# Design review: a minibinder against a MerR family transcriptional regulator

Target sequence: MAGRQQQLPAKLYYRIGEVAGIVGVEPHVLRYWETEFRSVRPQKSAKGQRVYSRRDVETLLKVKELLYSHRFTIAGARRKLREGGIEPPAPDSTASLEEVQRMRAALVDIRSEVVALMDELERC

Starting binder sequence: SKEIKRIFLDKLFNTLGVSDIKEALRYFYYRPGEKQYALYEAYLSGDEEKFLYEFMKGILNEDEYKRFLKLVQ

This is the structural model for those sequences.
């Protein structure tokens, strides 16, 4: 009897062989790029296999374009990705728990404020 | 209309206690998912209208969003 294997749903995630085929490079090239580009952070499955999100694949395609089509160095491509805003800014690591909770509470309140505004604008 | 969109943007900023979409984006750093990227793309383009539409899509149900669209058109 085969041991239990835990895998992510295939539609939501890609394995390195699939990504290599999509991007058009060898798997070892993908692993190298992960060490150079912080915006590529695949997760590991329960068995230790790399699993790539759609966002990871899109970033890798851009990396290939910069390096191969535009002849950027690794450092140049890294700067271009930051300047192009392909990845969102990192979360503010200095935000306290209280600040995060305040922000979340404000998001809960905003819907009711908007609905009230819509009611006001529709009157008259 | 542009005036009505500004009224909603001002309400949103005042309720969040921020002055622009750059500051408003901080509220979404802690929410994973597709909406975060759409809001970020609106910020990068400087497109306050796109930001407004994406934000409203995220907080309003279908009927409320239709009401919103009618008011701003």
């Amino acid at each position: 009897m085969a041991g239990r294997q835990q895998q992510l749903p295939a539609k939501l995630y890609y394995r390195i062989g699939e990504v290599a085929g999509i991007v058009g490079v060898e798997p070892h090239v993908l692993r190298y790029w992960e060490t150079e580009f912080r915006s590529v952070r695949p997760q590991k499955s329960a068995k230790g296999q790399r699993v790539y999100s759609r966002r990871d694949v899109e970033t890798l395609l851009k990396v290939k374009e910069l390096l191969y089509s535009h002849r950027f160095t690794i450092a140049g491509a890294r700067r271009k990705l930051r300047e192009g805003g392909i990845e969102p800014p990192a979360p503010d690591s200095t935000a306290s728990l209280e600040e995060v909770q305040r922000m979340r509470a404000a998001l809960v309140d905003i819907r009711s404020e908007v609905v009230a505004l819509m009611d006001e604008l529709e009157r008259c | 209309s542009k005036e009505i969109k500004r009224i909603f943007l001002d309400k949103l900023f005042n309720t969040l206690g921020v002055s622009d979409i750059k500051e408003a984006l901080r509220y979404f750093y802690y929410r994973p998912g597709e909406k975060q990227y759409a809001l970020y793309e609106a910020y990068l383009s400087g497109d306050e209208e796109k930001f407004l539409y994406e934000f409203m899509k995220g907080i309003l149900n279908e009927d409320e969003y239709k009401r919103f669209l009618k008011l701003v058109q």

The target came from Myxococcota. The 73-residue binder initially covered a hydrophobic stripe on the target's C-terminal helix, from M103 to L121, formed salt bridges along its edges, and touched the target's G85 to D92 stretch. All structures and binding outcomes here were computed, and none was measured in an assay.

Each variant mutated the baseline, meaning the best binder up to that point.

## L44G

Binder L44, in helix 3, rested against target G85. Introducing L44G was predicted to leave binding about the same, and the baseline stayed. The pose shifted and G44 made no lasting contact, suggesting that the leucine had contributed little.

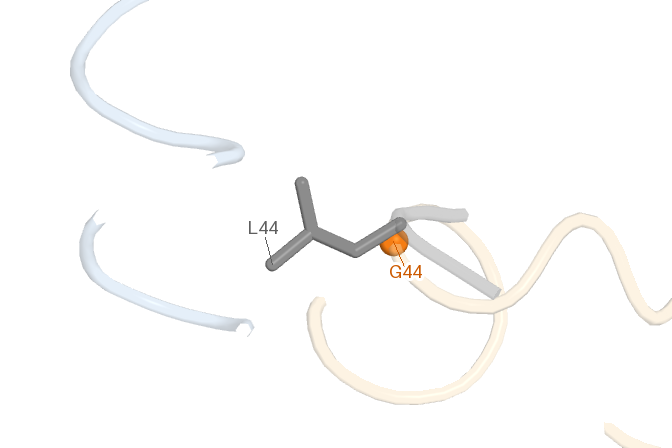
L44G, with the old binder overlaid on the new pose and no target residue close enough to draw; close-ups show old side chains in gray, new ones in orange and target residues in blue. The close-ups each come from a single predicted structure, whose polar contacts are dashed; the text follows the consensus of the predictions, so the two can differ.

## Y27E

Binder Y27, in helix 2, lay against target M103. Variant Y27E was predicted to preserve affinity and was not kept. In a shifted pose, glutamate still met M103, so the ring seemed dispensable here.

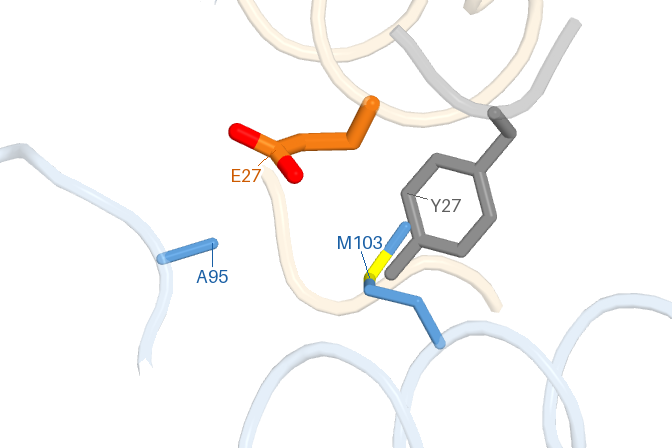
Y27E in the new pose, with target A95 and M103.

## Y27S, L44K, F55S and R67K

Binder Y27 and L44 touched target M103 and G85. F55, in helix 4, met target L107 and I110, while R67, in helix 5, touched target M118 and paired with D119 and E122. The computed verdict was strongly unfavorable. No reliable pose emerged; lost hydrophobic bulk was a possible cause, but no mutation could be singled out.

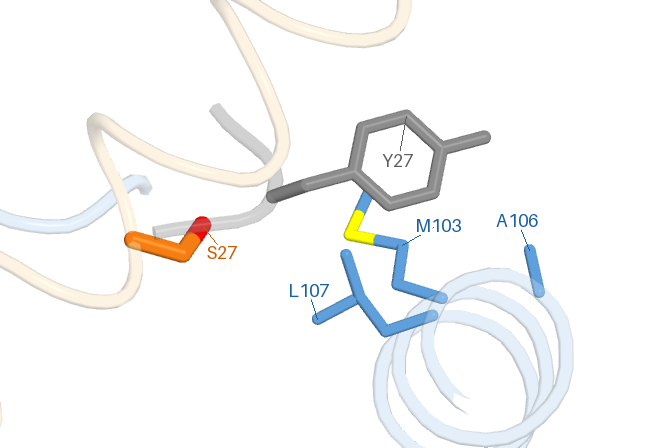
Y27S overlaid on the earlier pose, with target M103, A106 and L107.

## F8W, Y29N, Y37W and L60W

Binder F8, in helix 1, covered target V114, L117, M118 and L121, sharing V114 and M118 with binder loop residue L60. Binder Y29 and Y37 touched target P91 and P88. Following these mutations, the modelled complex was far less stable. The binder could not be placed confidently, perhaps because the tryptophans crowded the interface.

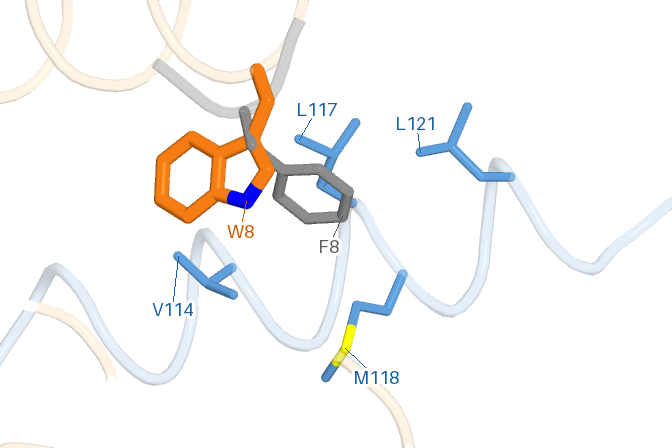
F8W overlaid on the earlier pose, with target V114, L117, M118 and L121.

## I4M, I7L, Y27E and Y29D

In binder helix 1, I4 grazed target L121 and I7 met L117; in helix 2, Y27 and Y29 touched target M103 and P91. Introducing these mutations left predicted binding about level, and the baseline stayed. In a shifted pose, M4 packed against target L121 and E27 paired with target R104, while L7 and D29 made only glancing contact. Gains and losses may have cancelled.

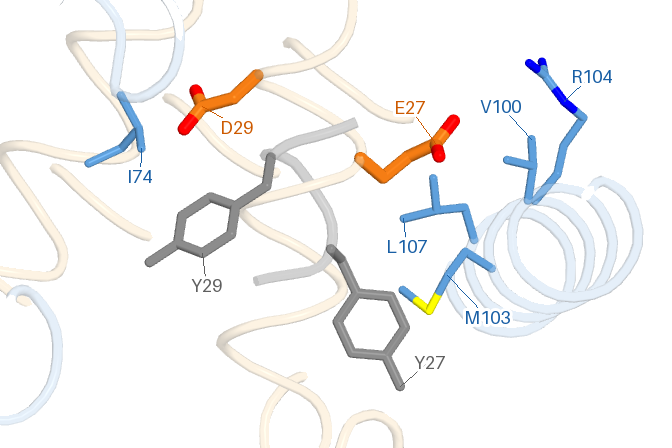
Y27E and Y29D in the new pose, with target I74, M103 and R104.

## Y27L

Binder Y27 still lay against target M103. Variant Y27L was classed as affinity-preserving in the prediction and was not adopted. The pose shifted and leucine met target E99, V100 and M103, possibly offsetting the departure of binder F55 and I59 from target I110.

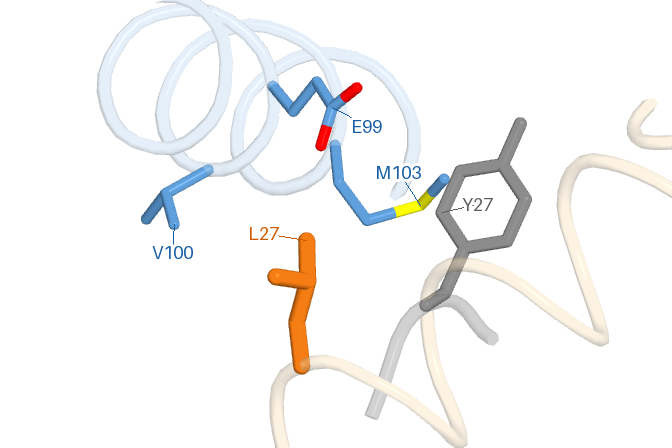
Y27L in the new pose, with target E99, V100 and M103.

## Y29K, G33V, E41Y and L44E

Binder Y29 and L44 touched target P91 and G85, whereas G33 and E41, in helix 3, had no steady partners. For this set, the predicted binding verdict was strongly favorable, and it became the baseline.

The pose shifted, and helix 3 engaged the target's N-terminal region. V33 packed against target I74, Y41 met target H28, and E44 formed a salt bridge with target R31, while K29 brushed target E36. Unchanged binder Q36 gained a hydrogen bond to target Y32, and binder Y37 reached target V29. This second patch probably explained the gain, though the mutations were not tested separately.

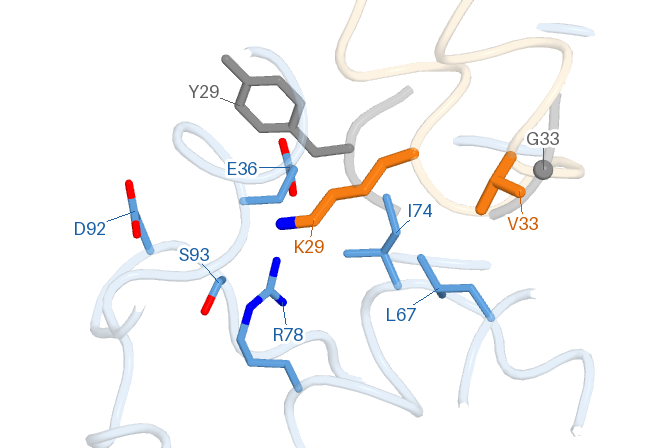
Y29K and G33V in the new pose, with target residues including E36 and I74.

## R26N, E34L, Q36D and Y40L

Binder R26 grazed target M103, and E34 had no steady partner. Binder Q36 hydrogen-bonded to target Y32, and Y40 lay across target R31, Y32 and T35. After these mutations, the complex was predicted to be far less stable. L34 reached target M103 and L107 in a shifted pose, but N26, D36 and L40 held no contacts, suggesting that the second patch had loosened.

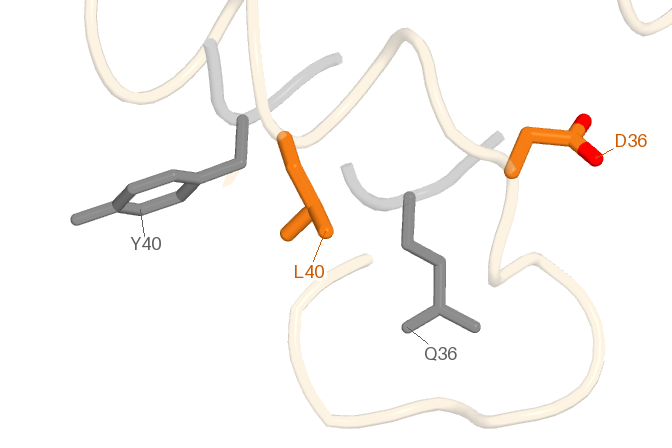
Y40L and Q36D in the new pose, with no target residue close enough to draw.

## L60Q

Binder L60 sat against target V114. Introducing L60Q sharply lowered predicted binding. No dependable pose remained; a polar amide probably suited the hydrophobic stripe poorly.

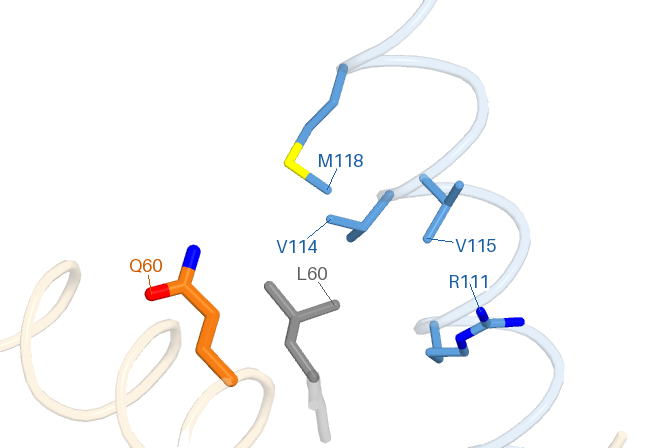
L60Q overlaid on the earlier pose, with target R111, V114, V115 and M118.

## Y30Q

Binder Y30, in the loop after helix 2, covered target V100 and M103. Variant Y30Q was predicted to lower affinity greatly. Glutamine found no steady partner, and the shifted binder lost its V33 contact with target I74 and its Q36 hydrogen bond to target Y32. The ring may have helped position helix 3.

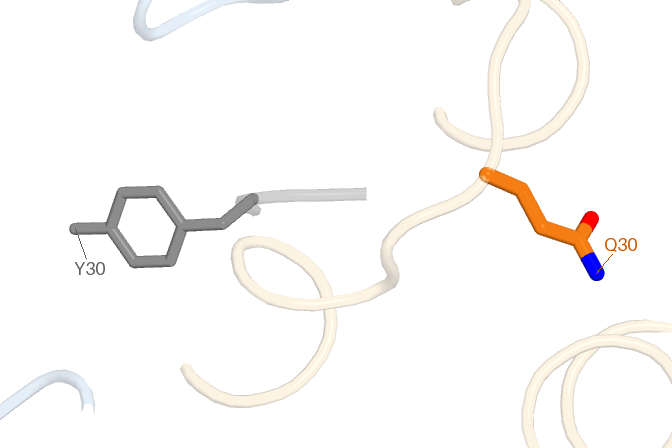
Y30Q in the new pose, with no target residue close enough to draw.

## R31E

Binder R31, in the same loop, touched target L107. The computed verdict on R31E was favorable, and it joined the baseline. Glutamate kept that contact and added a salt bridge to target R104, so the gain likely came from placing a complementary charge near that arginine.

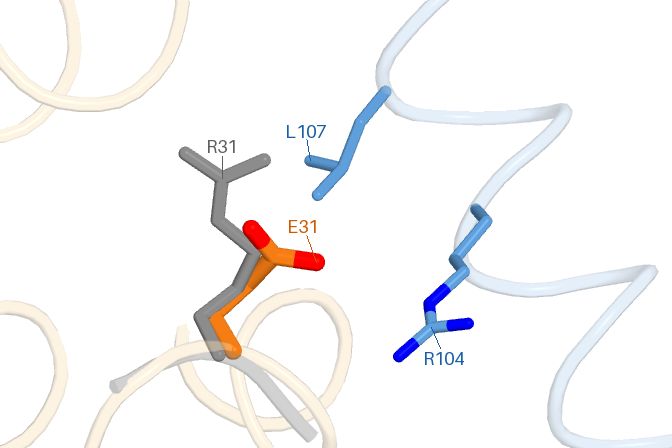
R31E with target R104 and L107.

## K11R, V33D, E44S and R67E

Binder K11, in helix 1, paired with target E113, and V33 touched target I74. Binder E44 paired with target R31, and R67 with target D119 and E122. Following these mutations, the modelled complex was much less stable. The pose shifted: R11 kept its salt bridge, but D33 and S44 disengaged and E67 faced target E122. Charge repulsion and a weakened second patch probably both contributed.

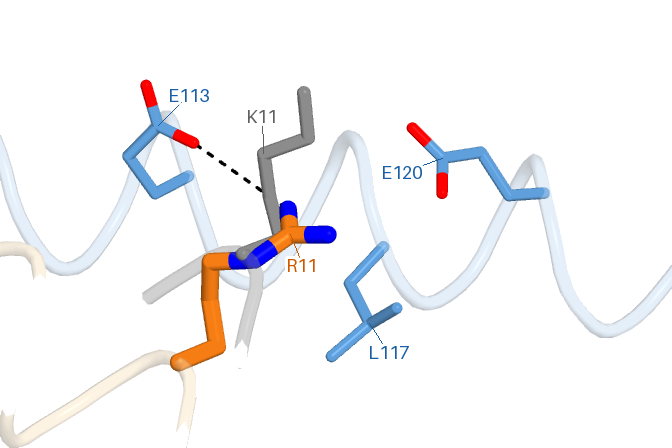
K11R with target E113, L117 and E120.

## K11I, R26E, Y27F and E44A

Binder K11 and E44 formed salt bridges with target E113 and R31. Binder R26 grazed target M103, and Y27 now spanned target M103, A106 and L107. Introducing this set was predicted to weaken binding greatly. I11 still packed against the target and E26 still grazed it, but both bridges vanished and F27 lost target L107. The missing charge pairs were a plausible cause.

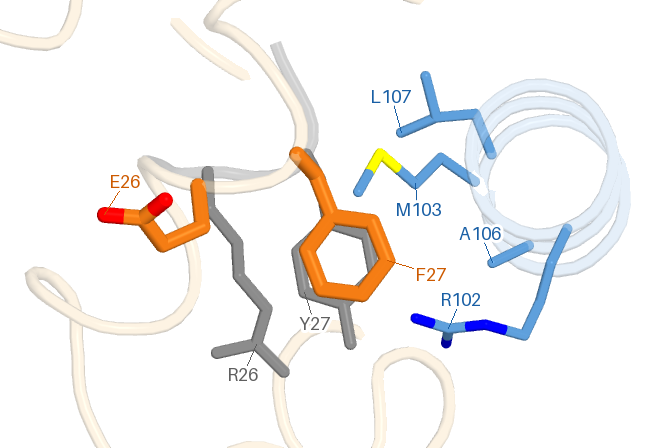
Y27F and R26E with target R102, M103, A106 and L107.

## K29Y

Binder K29, at the end of helix 2, formed a salt bridge with target E36 in this baseline. The reversion K29Y was computed to be strongly affinity-lowering. Tyrosine hydrogen-bonded to target E36 and R78, which apparently could not replace the charge pair in this pose.

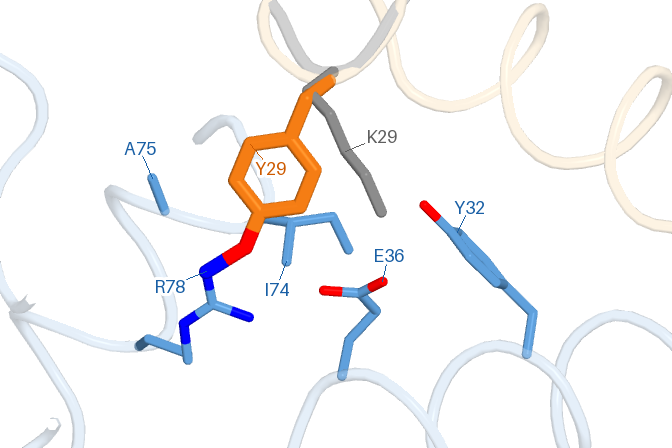
K29Y with target Y32, E36, I74, A75 and R78.

## Y27L on the later baseline

Binder Y27 lay across target M103, A106 and L107. For Y27L, the predicted verdict was unfavorable. Leucine reached only L107. The same mutation had been neutral in the starting binder, probably because tyrosine covered less of the target there.

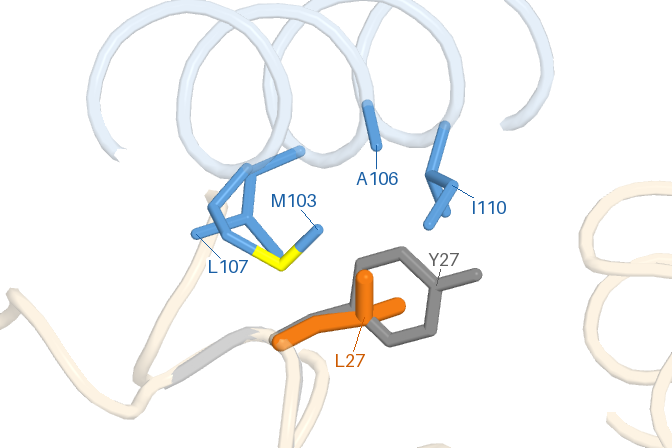
Y27L with target M103, A106, L107 and I110.

## F28L

Binder F28, in helix 2, rested on target L107. Following F28L, the complex was predicted to be less stable. Leucine kept the same partner, so the contacts did not explain the decline.

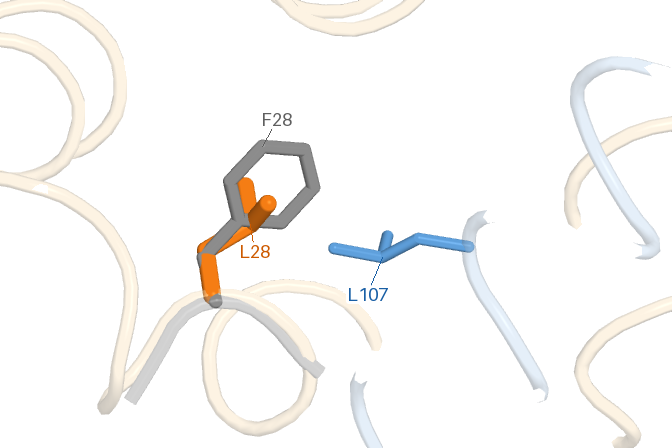
F28L with target L107.

## F8R, Y30D, I59V and L71A

Binder F8 covered the stripe from target V114 to L121, and Y30 met target A95, E99, V100, M103 and R104. I59, in binder helix 4, touched target I110 and R111; L71, in helix 5, touched target M118, L121 and E122. Introducing these mutations lowered predicted binding steeply. D30 paired with target R104, but R8 and A71 only skimmed target L121, and V59 lost target I110. The new salt bridge apparently could not offset so much lost packing.

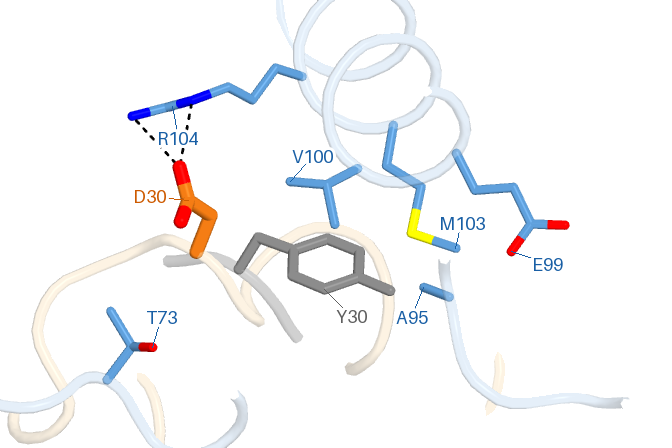
Y30D with target residues including V100, M103 and R104.

## The final design

The best design carried Y29K, R31E, G33V, E41Y and L44E. It was predicted to bind far better than the start, with a confidently modelled interface.

Final binder sequence: SKEIKRIFLDKLFNTLGVSDIKEALRYFKYEPVEKQYALYYAYESGDEEKFLYEFMKGILNEDEYKRFLKLVQ

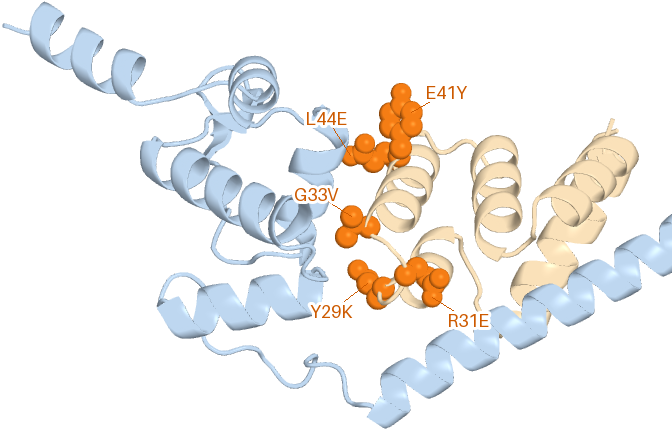
The final complex, with the target in pale blue, the binder in pale orange and mutated side chains as orange spheres.

## What this target wants from a binder

The predictions favored hydrophobic coverage of the target's C-terminal helix, supplied by binder F8, F55, I59, L60 and L71, with aromatic side chains at 27, 28 and 30. Single mutations supported Y27, F28, Y30 and L60; the others were changed only in groups.

They also favored a second patch on the target's N-terminal region. Binder helix 3 supplied a small hydrophobic residue at 33, a hydrogen-bonding glutamine at 36 and tyrosines at 37, 40 and 41, although their individual contributions remained unresolved.

Around these patches, the preferred charges complemented the target. Binder K29 against target E36 and binder E31 against target R104 had the most direct support. Contacts and grouped mutations also pointed to an acid at binder position 44 and bases at 11 and 67. The predictions argued against polar or much smaller residues on the hydrophobic stripe, an acid facing target D119 and E122, and mutations that pulled helix 3 away from target R31 and Y32.